# Mutating a nanobody against a MarR family regulator from Holdemania

The surface this nanobody covers consists of a helical stretch and a nearby loop on its target, a MarR family winged helix-turn-helix transcriptional regulator from Holdemania. All structures and changes in binding described here are predictions, not measurements.

Target sequence: MFKIKKALVSTNTKIYRTPFSPNEMNLLIFLSNNPHMDTAKVLTVTLGVSKSLVCRSVDSLMQKGYLRGEVDPRDHRITHLILTEKAAPIIQTLQENWTRFAQRVTQAISQEDLETYKRVNQQLIQNIQRLADADFDREETIEK

Starting nanobody: EVQLVESGGGLVQAGGSLRLSCVASGITIGSSQLAWYRQPPGNERDWVATIYKDKPYYADSVKGRFTVSRDNAKNTLYLQMNSLEPEDTATYYCWDFSYNIWGQGTLVTVSS

Residues are numbered sequentially along each chain, not by an antibody scheme. The target's helical stretch runs from Glu85 to Glu96, with nonpolar Ala88, Pro89 and Ile90 between more polar ends, and the loop spans Arg17 to Phe20. The binder's CDR1, CDR2 and framework face the helix, while CDR3 reaches the loop. Each variant is built on the incumbent, the best design so far, and compared with it.

## 1. p.Tyr52Asn

Predicted binding after p.Tyr52Asn is worse than that of the incumbent. In CDR2, the binder's Tyr52 lies along target Gln92, Thr93 and Glu96 and hydrogen-bonds to Glu96. The variant cannot be placed reliably, so its contacts are unknown. Asparagine is polar too, but probably too short to cover the same stretch of helix.

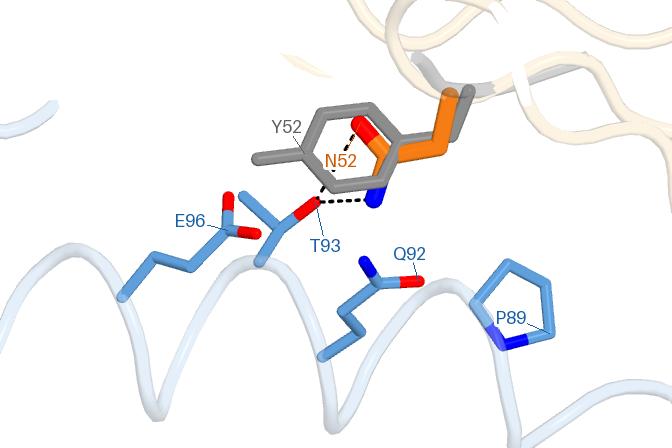
The p.Tyr52Asn site near target Gln92, Thr93 and Glu96, with the old side chain gray, the new one orange and target residues blue. These views use one predicted model apiece and draw its polar contacts as dashes; the description keeps to bonds found in a majority of the models.

## 2. p.Gln33Asp and p.Phe97Leu

Given p.Gln33Asp and p.Phe97Leu, computed binding drops sharply. The binder's Gln33, in CDR1, rests against target Pro89 and Ile90 and hydrogen-bonds to Thr93 and the Pro89 backbone. Its Phe97, in CDR3, bridges loop and helix, touching target Thr18, Pro19, Phe20, Ile90 and Thr93. No dependable pose emerges. A charge beside nonpolar residues and the loss of a broad ring could both be costly, and their effects cannot be separated.

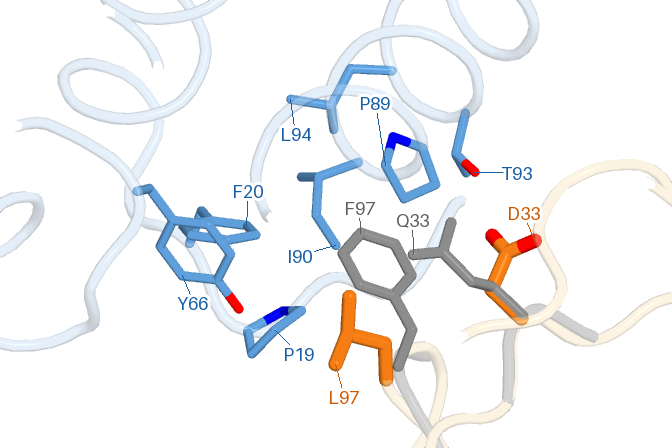
p.Gln33Asp and p.Phe97Leu laid onto the earlier design's pose, near target Pro19, Phe20, Pro89, Ile90 and Thr93.

## 3. p.Ser98Leu

Under p.Ser98Leu, interaction with the target is predicted to be disfavoured. The binder's Ser98, in CDR3, only grazes target Arg17 and Thr18, and the variant's placement is uncertain. So little contact is at stake that it does not explain the result, although a bulkier side chain might disturb the shape of CDR3.

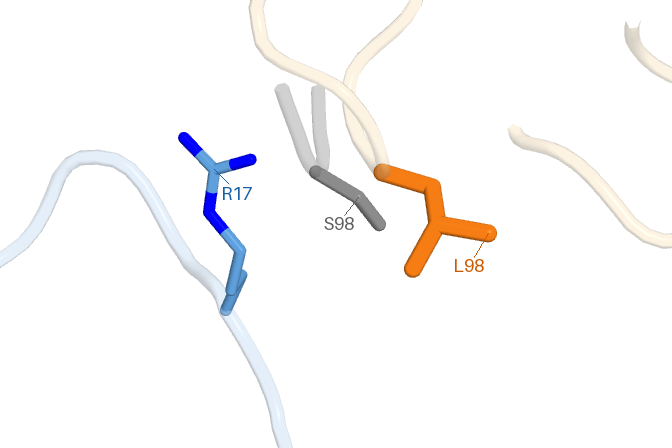
The p.Ser98Leu site beside target Arg17.

## 4. p.Tyr58Asn and p.Ser98Asp

Swap in p.Tyr58Asn and p.Ser98Asp and the nanobody is expected to be a much weaker binder. Both original residues are peripheral: Tyr58 in CDR2 brushes target Glu85, and Ser98 skims the target loop. An aspartate could in principle pair with target Arg17, but there is no trustworthy pose to support that. The old contacts do not account for so large a loss.

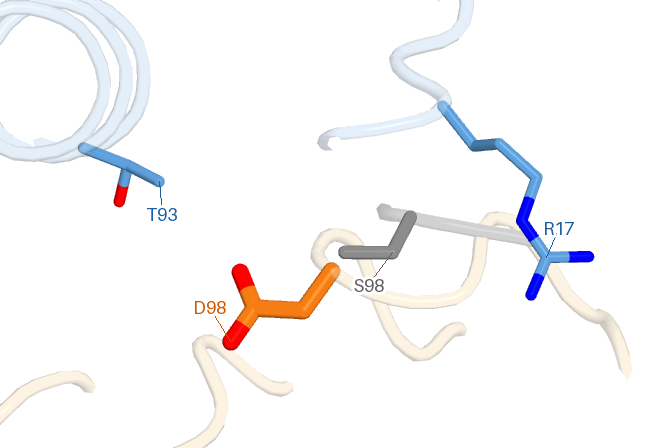
The p.Ser98Asp site with target Arg17 and Thr93.

## 5. p.Lys53Gln

With p.Lys53Gln, modelled binding is far worse than the incumbent's. The binder's Lys53, in CDR2, lies against target Glu96 and forms a salt bridge with it. Glutamine keeps much of the length but none of the charge. The variant has no well-defined position on the target, and the missing charge pair is the likely cause.

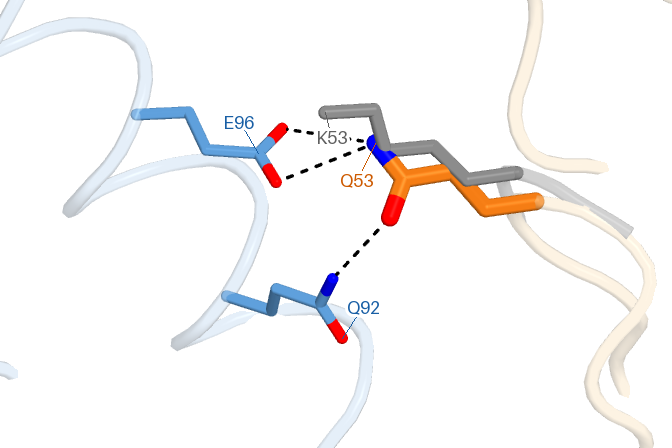
The p.Lys53Gln site near target Gln92 and Glu96.

## 6. p.Phe97Gln

Predicted binding falls steeply with p.Phe97Gln. This mutation alone removes the binder ring that spans the target's loop and helix, and no reliable pose remains. A flexible amide is presumably a poor substitute for a flat aromatic face against target Pro19, Phe20 and Ile90.

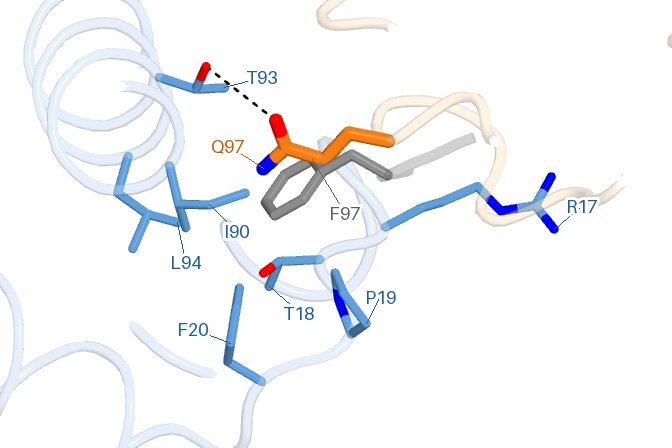
The p.Phe97Gln site among target Thr18, Pro19, Phe20, Ile90 and Thr93.

## 7. p.Ser31Thr and p.Gln33Leu

The pair p.Ser31Thr and p.Gln33Leu is computed to disfavour the interaction. Both lie in the binder's CDR1, where Ser31 has no consistent contact with the target. Leucine at 33 cannot make glutamine's hydrogen bonds to target Pro89 and Thr93, though it could offer nonpolar contact instead. With the pose unresolved, the loss cannot be assigned to either mutation.

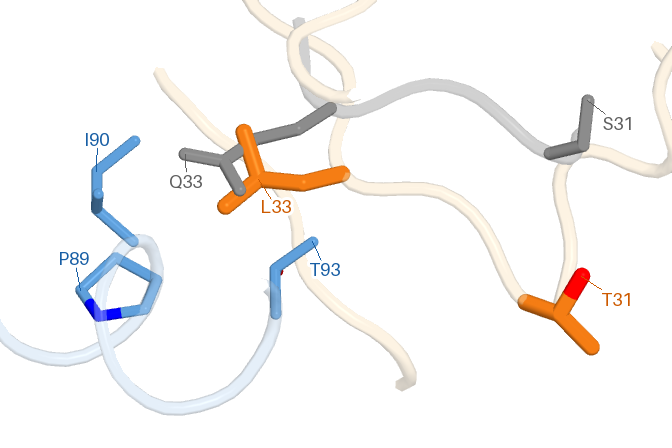
p.Ser31Thr and p.Gln33Leu, with target Pro89, Ile90 and Thr93.

## 8. p.Tyr57Trp

Introduce p.Tyr57Trp and the nanobody becomes a stronger binder in the prediction. In CDR2, Tyr57 sits against target Ala88 and Pro89 and hydrogen-bonds to Gln92. Tryptophan keeps the nonpolar contacts and gives up that bond, while the binder's Trp95 gains contact with target Ile90. The larger ring may cover this part of the helix well enough to outweigh the lost bond. This variant becomes the incumbent.

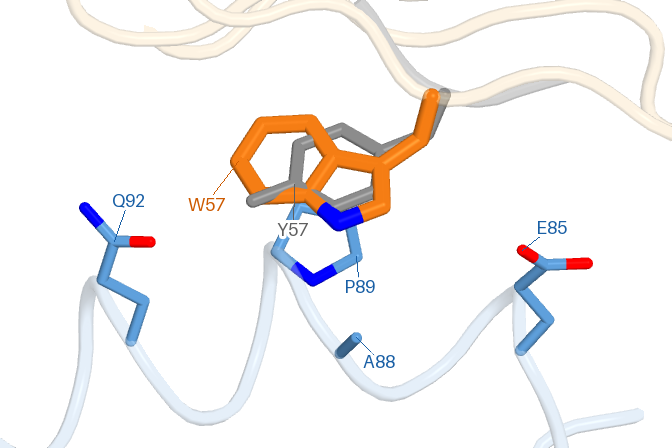
The p.Tyr57Trp site against target Glu85, Ala88, Pro89 and Gln92.

## 9. p.Lys53Asp

Binding after p.Lys53Asp is predicted to be worse than the incumbent's. The binder's Lys53 pairs with target Glu96, although it also sits near the like charge of target Arg100. Aspartate trades the salt bridge for a negative charge close to Glu96. A new contact between binder Trp57 and target Gln92 does not make up the difference. Pairing with Glu96 seems to matter more than avoiding Arg100.

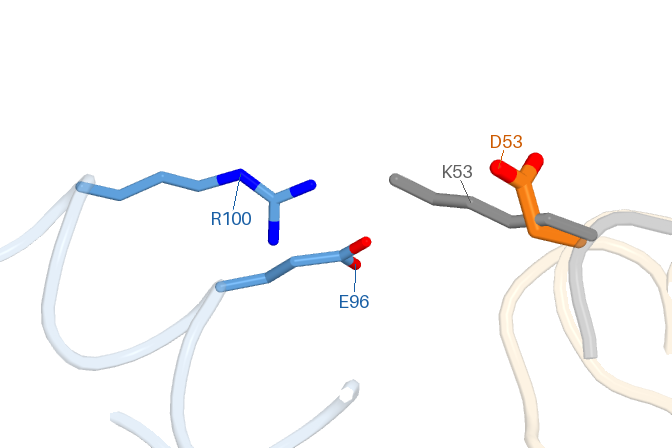
The p.Lys53Asp site with target Glu96 and Arg100.

## 10. p.Phe97Glu

Given p.Phe97Glu, expected binding drops a long way, and the binder cannot be positioned with confidence. Glutamate removes the ring and would bring a charge to the largely nonpolar patch around target Pro19, Phe20 and Ile90. Since neutral glutamine also fares very poorly here, losing the ring may be explanation enough.

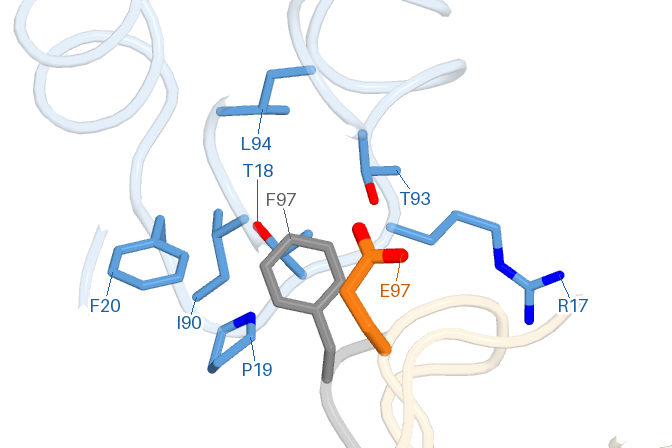
The p.Phe97Glu site among target Thr18, Pro19, Phe20, Ile90 and Thr93.

## 11. p.Tyr52Phe

Under p.Tyr52Phe, the modelled interaction is disfavoured. The binder's ring still lies along target Gln92, Thr93 and Glu96, but without the hydroxyl its hydrogen bond to Glu96 is gone. A salt bridge between binder Lys63 and target Glu85 also disappears. Because the ring's contacts survive, the result suggests that the hydroxyl itself is useful.

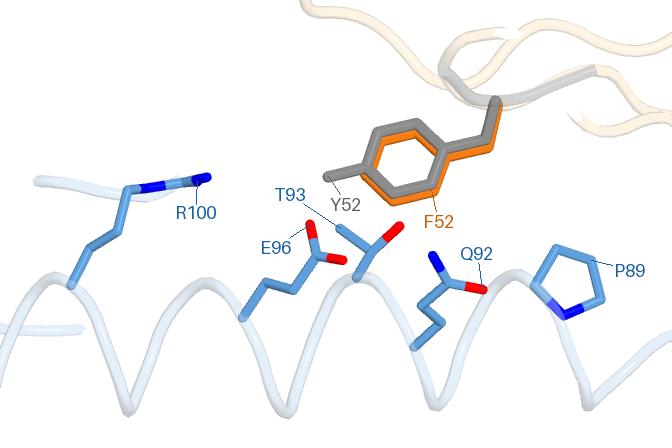
The p.Tyr52Phe site along target Gln92, Thr93 and Glu96.

## 12. p.Ile29Val and p.Tyr99Asn

Swap in p.Ile29Val and p.Tyr99Asn and the result is a stronger predicted binder. Position 29, in CDR1, has no lasting target contact before or after. In CDR3, Tyr99 leans against target Arg17, whereas Asn99 hydrogen-bonds to it. That bond is a plausible source of the gain, though neither mutation is tested alone. The salt bridge from binder Lys63 to target Glu85 is lost here too, so it appears dispensable. Both mutations enter the incumbent.

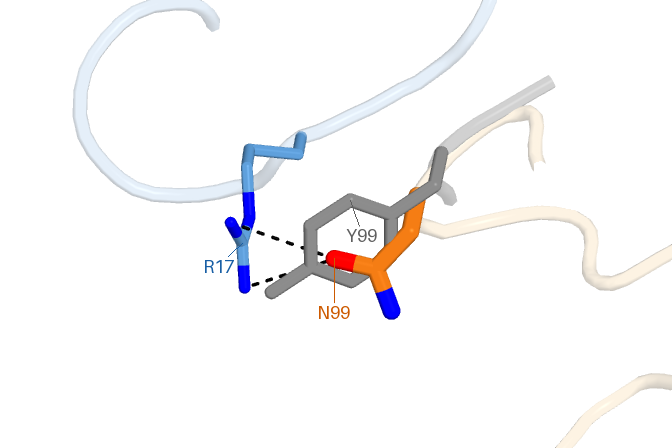
The p.Tyr99Asn site beside target Arg17.

## 13. p.Lys53Leu and p.Asn100Ile

After p.Lys53Leu and p.Asn100Ile, computed binding is far below the incumbent's. Leucine cannot keep the binder's salt bridge to target Glu96, and isoleucine replaces a CDR3 asparagine that touches target Pro19. The new contacts are unknown because the pose is unreliable. The loss fits the other replacements of Lys53, so it says little about position 100 itself.

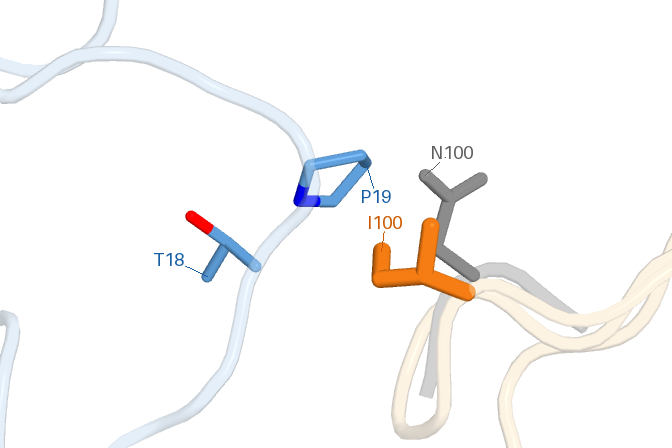
p.Asn100Ile laid onto the earlier design's pose, beside target Thr18 and Pro19.

## 14. p.Gln33Leu and p.Phe97Tyr

With p.Gln33Leu and p.Phe97Tyr, predicted binding rises. The binder's Leu33 gives up glutamine's hydrogen bonds but nestles against target Pro89, Ile90 and Thr93. Tyr97 keeps all of phenylalanine's contacts across loop and helix and adds a hydrogen bond to target Thr18. Leu33 also appears in the weaker variant 7, with a different partner and background, so its own contribution is unclear. The pair is carried forward as the new incumbent.

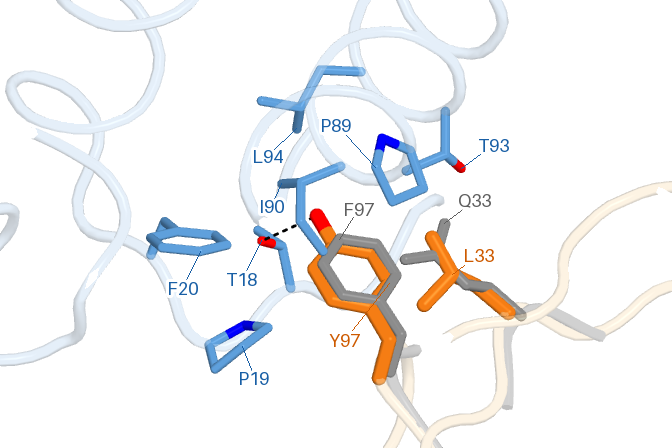
p.Gln33Leu and p.Phe97Tyr against target Thr18, Pro19, Phe20, Pro89, Ile90 and Thr93.

## 15. p.Thr50Trp

The p.Thr50Trp mutation is expected to disfavour the interaction. In CDR2, Thr50 touches only target Pro89. Tryptophan adds contact with Ile90 and a hydrogen bond to the Lys86 backbone, and binder Trp95 picks up target Pro19. However, the framework's Tyr37 no longer lies against target Lys86, nor its Trp47 against Glu85. The bulky ring may win its own contacts by pushing its neighbours off the helix.

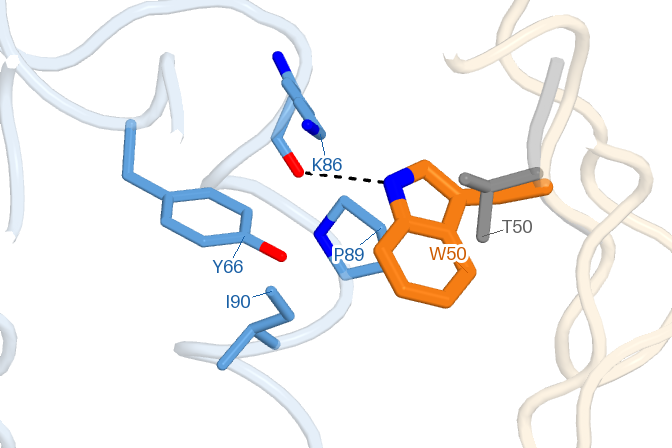
The p.Thr50Trp site near target Lys86, Pro89 and Ile90.

## 16. p.Tyr52Leu and p.Tyr97Asn

Put in p.Tyr52Leu and p.Tyr97Asn and the nanobody models as a much weaker binder. Its Leu52 reaches only target Gln92, losing Thr93 and Glu96, while Asn97 retains only Pro19. Both tyrosine hydrogen bonds vanish, and binder Trp57 loses a contact it has with target Glu85 in the incumbent. The blame cannot be divided, but each shorter side chain leaves much of its patch uncovered.

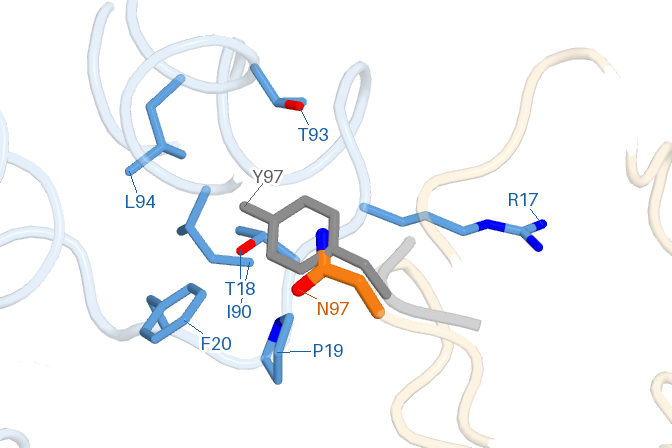
The p.Tyr97Asn site among target Thr18, Pro19, Phe20, Ile90 and Thr93.

## 17. p.Thr50Met and p.Trp57Tyr

Predicted binding after p.Thr50Met and p.Trp57Tyr is worse than that of the incumbent. The binder's Met50 touches target Lys86 as well as Pro89, while the restored Tyr57 keeps Ala88 and Pro89 but no longer reaches Glu85. Binder Trp47 also loses Glu85, although Lys63 regains its salt bridge there. The reversion undoes the gain-making mutation of variant 8 and could explain the result, leaving methionine's effect uncertain.

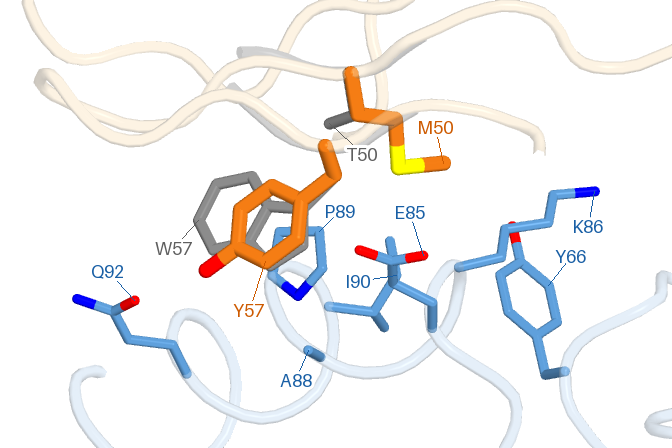
p.Thr50Met and p.Trp57Tyr near target Glu85, Lys86, Ala88 and Pro89.

## The resulting design

The best design overall is variant 14, which carries p.Ile29Val, p.Gln33Leu, p.Tyr57Trp, p.Phe97Tyr and p.Tyr99Asn. It is predicted to bind far better than the starting nanobody, with moderate confidence in the modelled interface.

Final nanobody: EVQLVESGGGLVQAGGSLRLSCVASGITVGSSLLAWYRQPPGNERDWVATIYKDKPWYADSVKGRFTVSRDNAKNTLYLQMNSLEPEDTATYYCWDYSNNIWGQGTLVTVSS

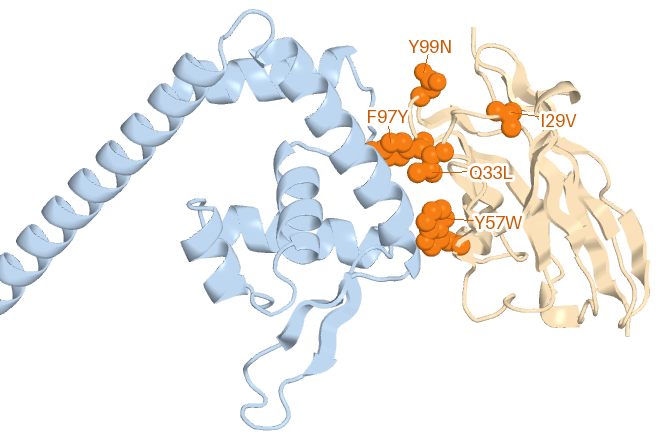
The whole final complex, with the target pale blue, the binder pale orange and side chains that differ from the start as orange spheres.

## What this target wants from a binder

The predictions favour an aromatic ring at binder position 97, spanning target Thr18, Pro19, Phe20, Ile90 and Thr93, with tyrosine also able to hydrogen-bond to Thr18. Around target Glu96 they favour the binder's Tyr52, hydroxyl included, and the positive charge of Lys53. Over target Ala88 and Pro89, tryptophan is preferred to tyrosine at binder position 57.

The binder's Leu33 against the nonpolar middle of the helix and Asn99 bonded to target Arg17 belong to the best design, but each is supported only as part of a pair. A small Thr50 appears to leave room for framework Tyr37 and Trp47 to meet target Lys86 and Glu85.

The computed results argue against non-aromatic residues at binder positions 52 and 97, a neutral or negative residue at 53, tryptophan at 50 and leucine at 98. Added contacts are no guarantee of a predicted gain when they come at the expense of neighbouring ones.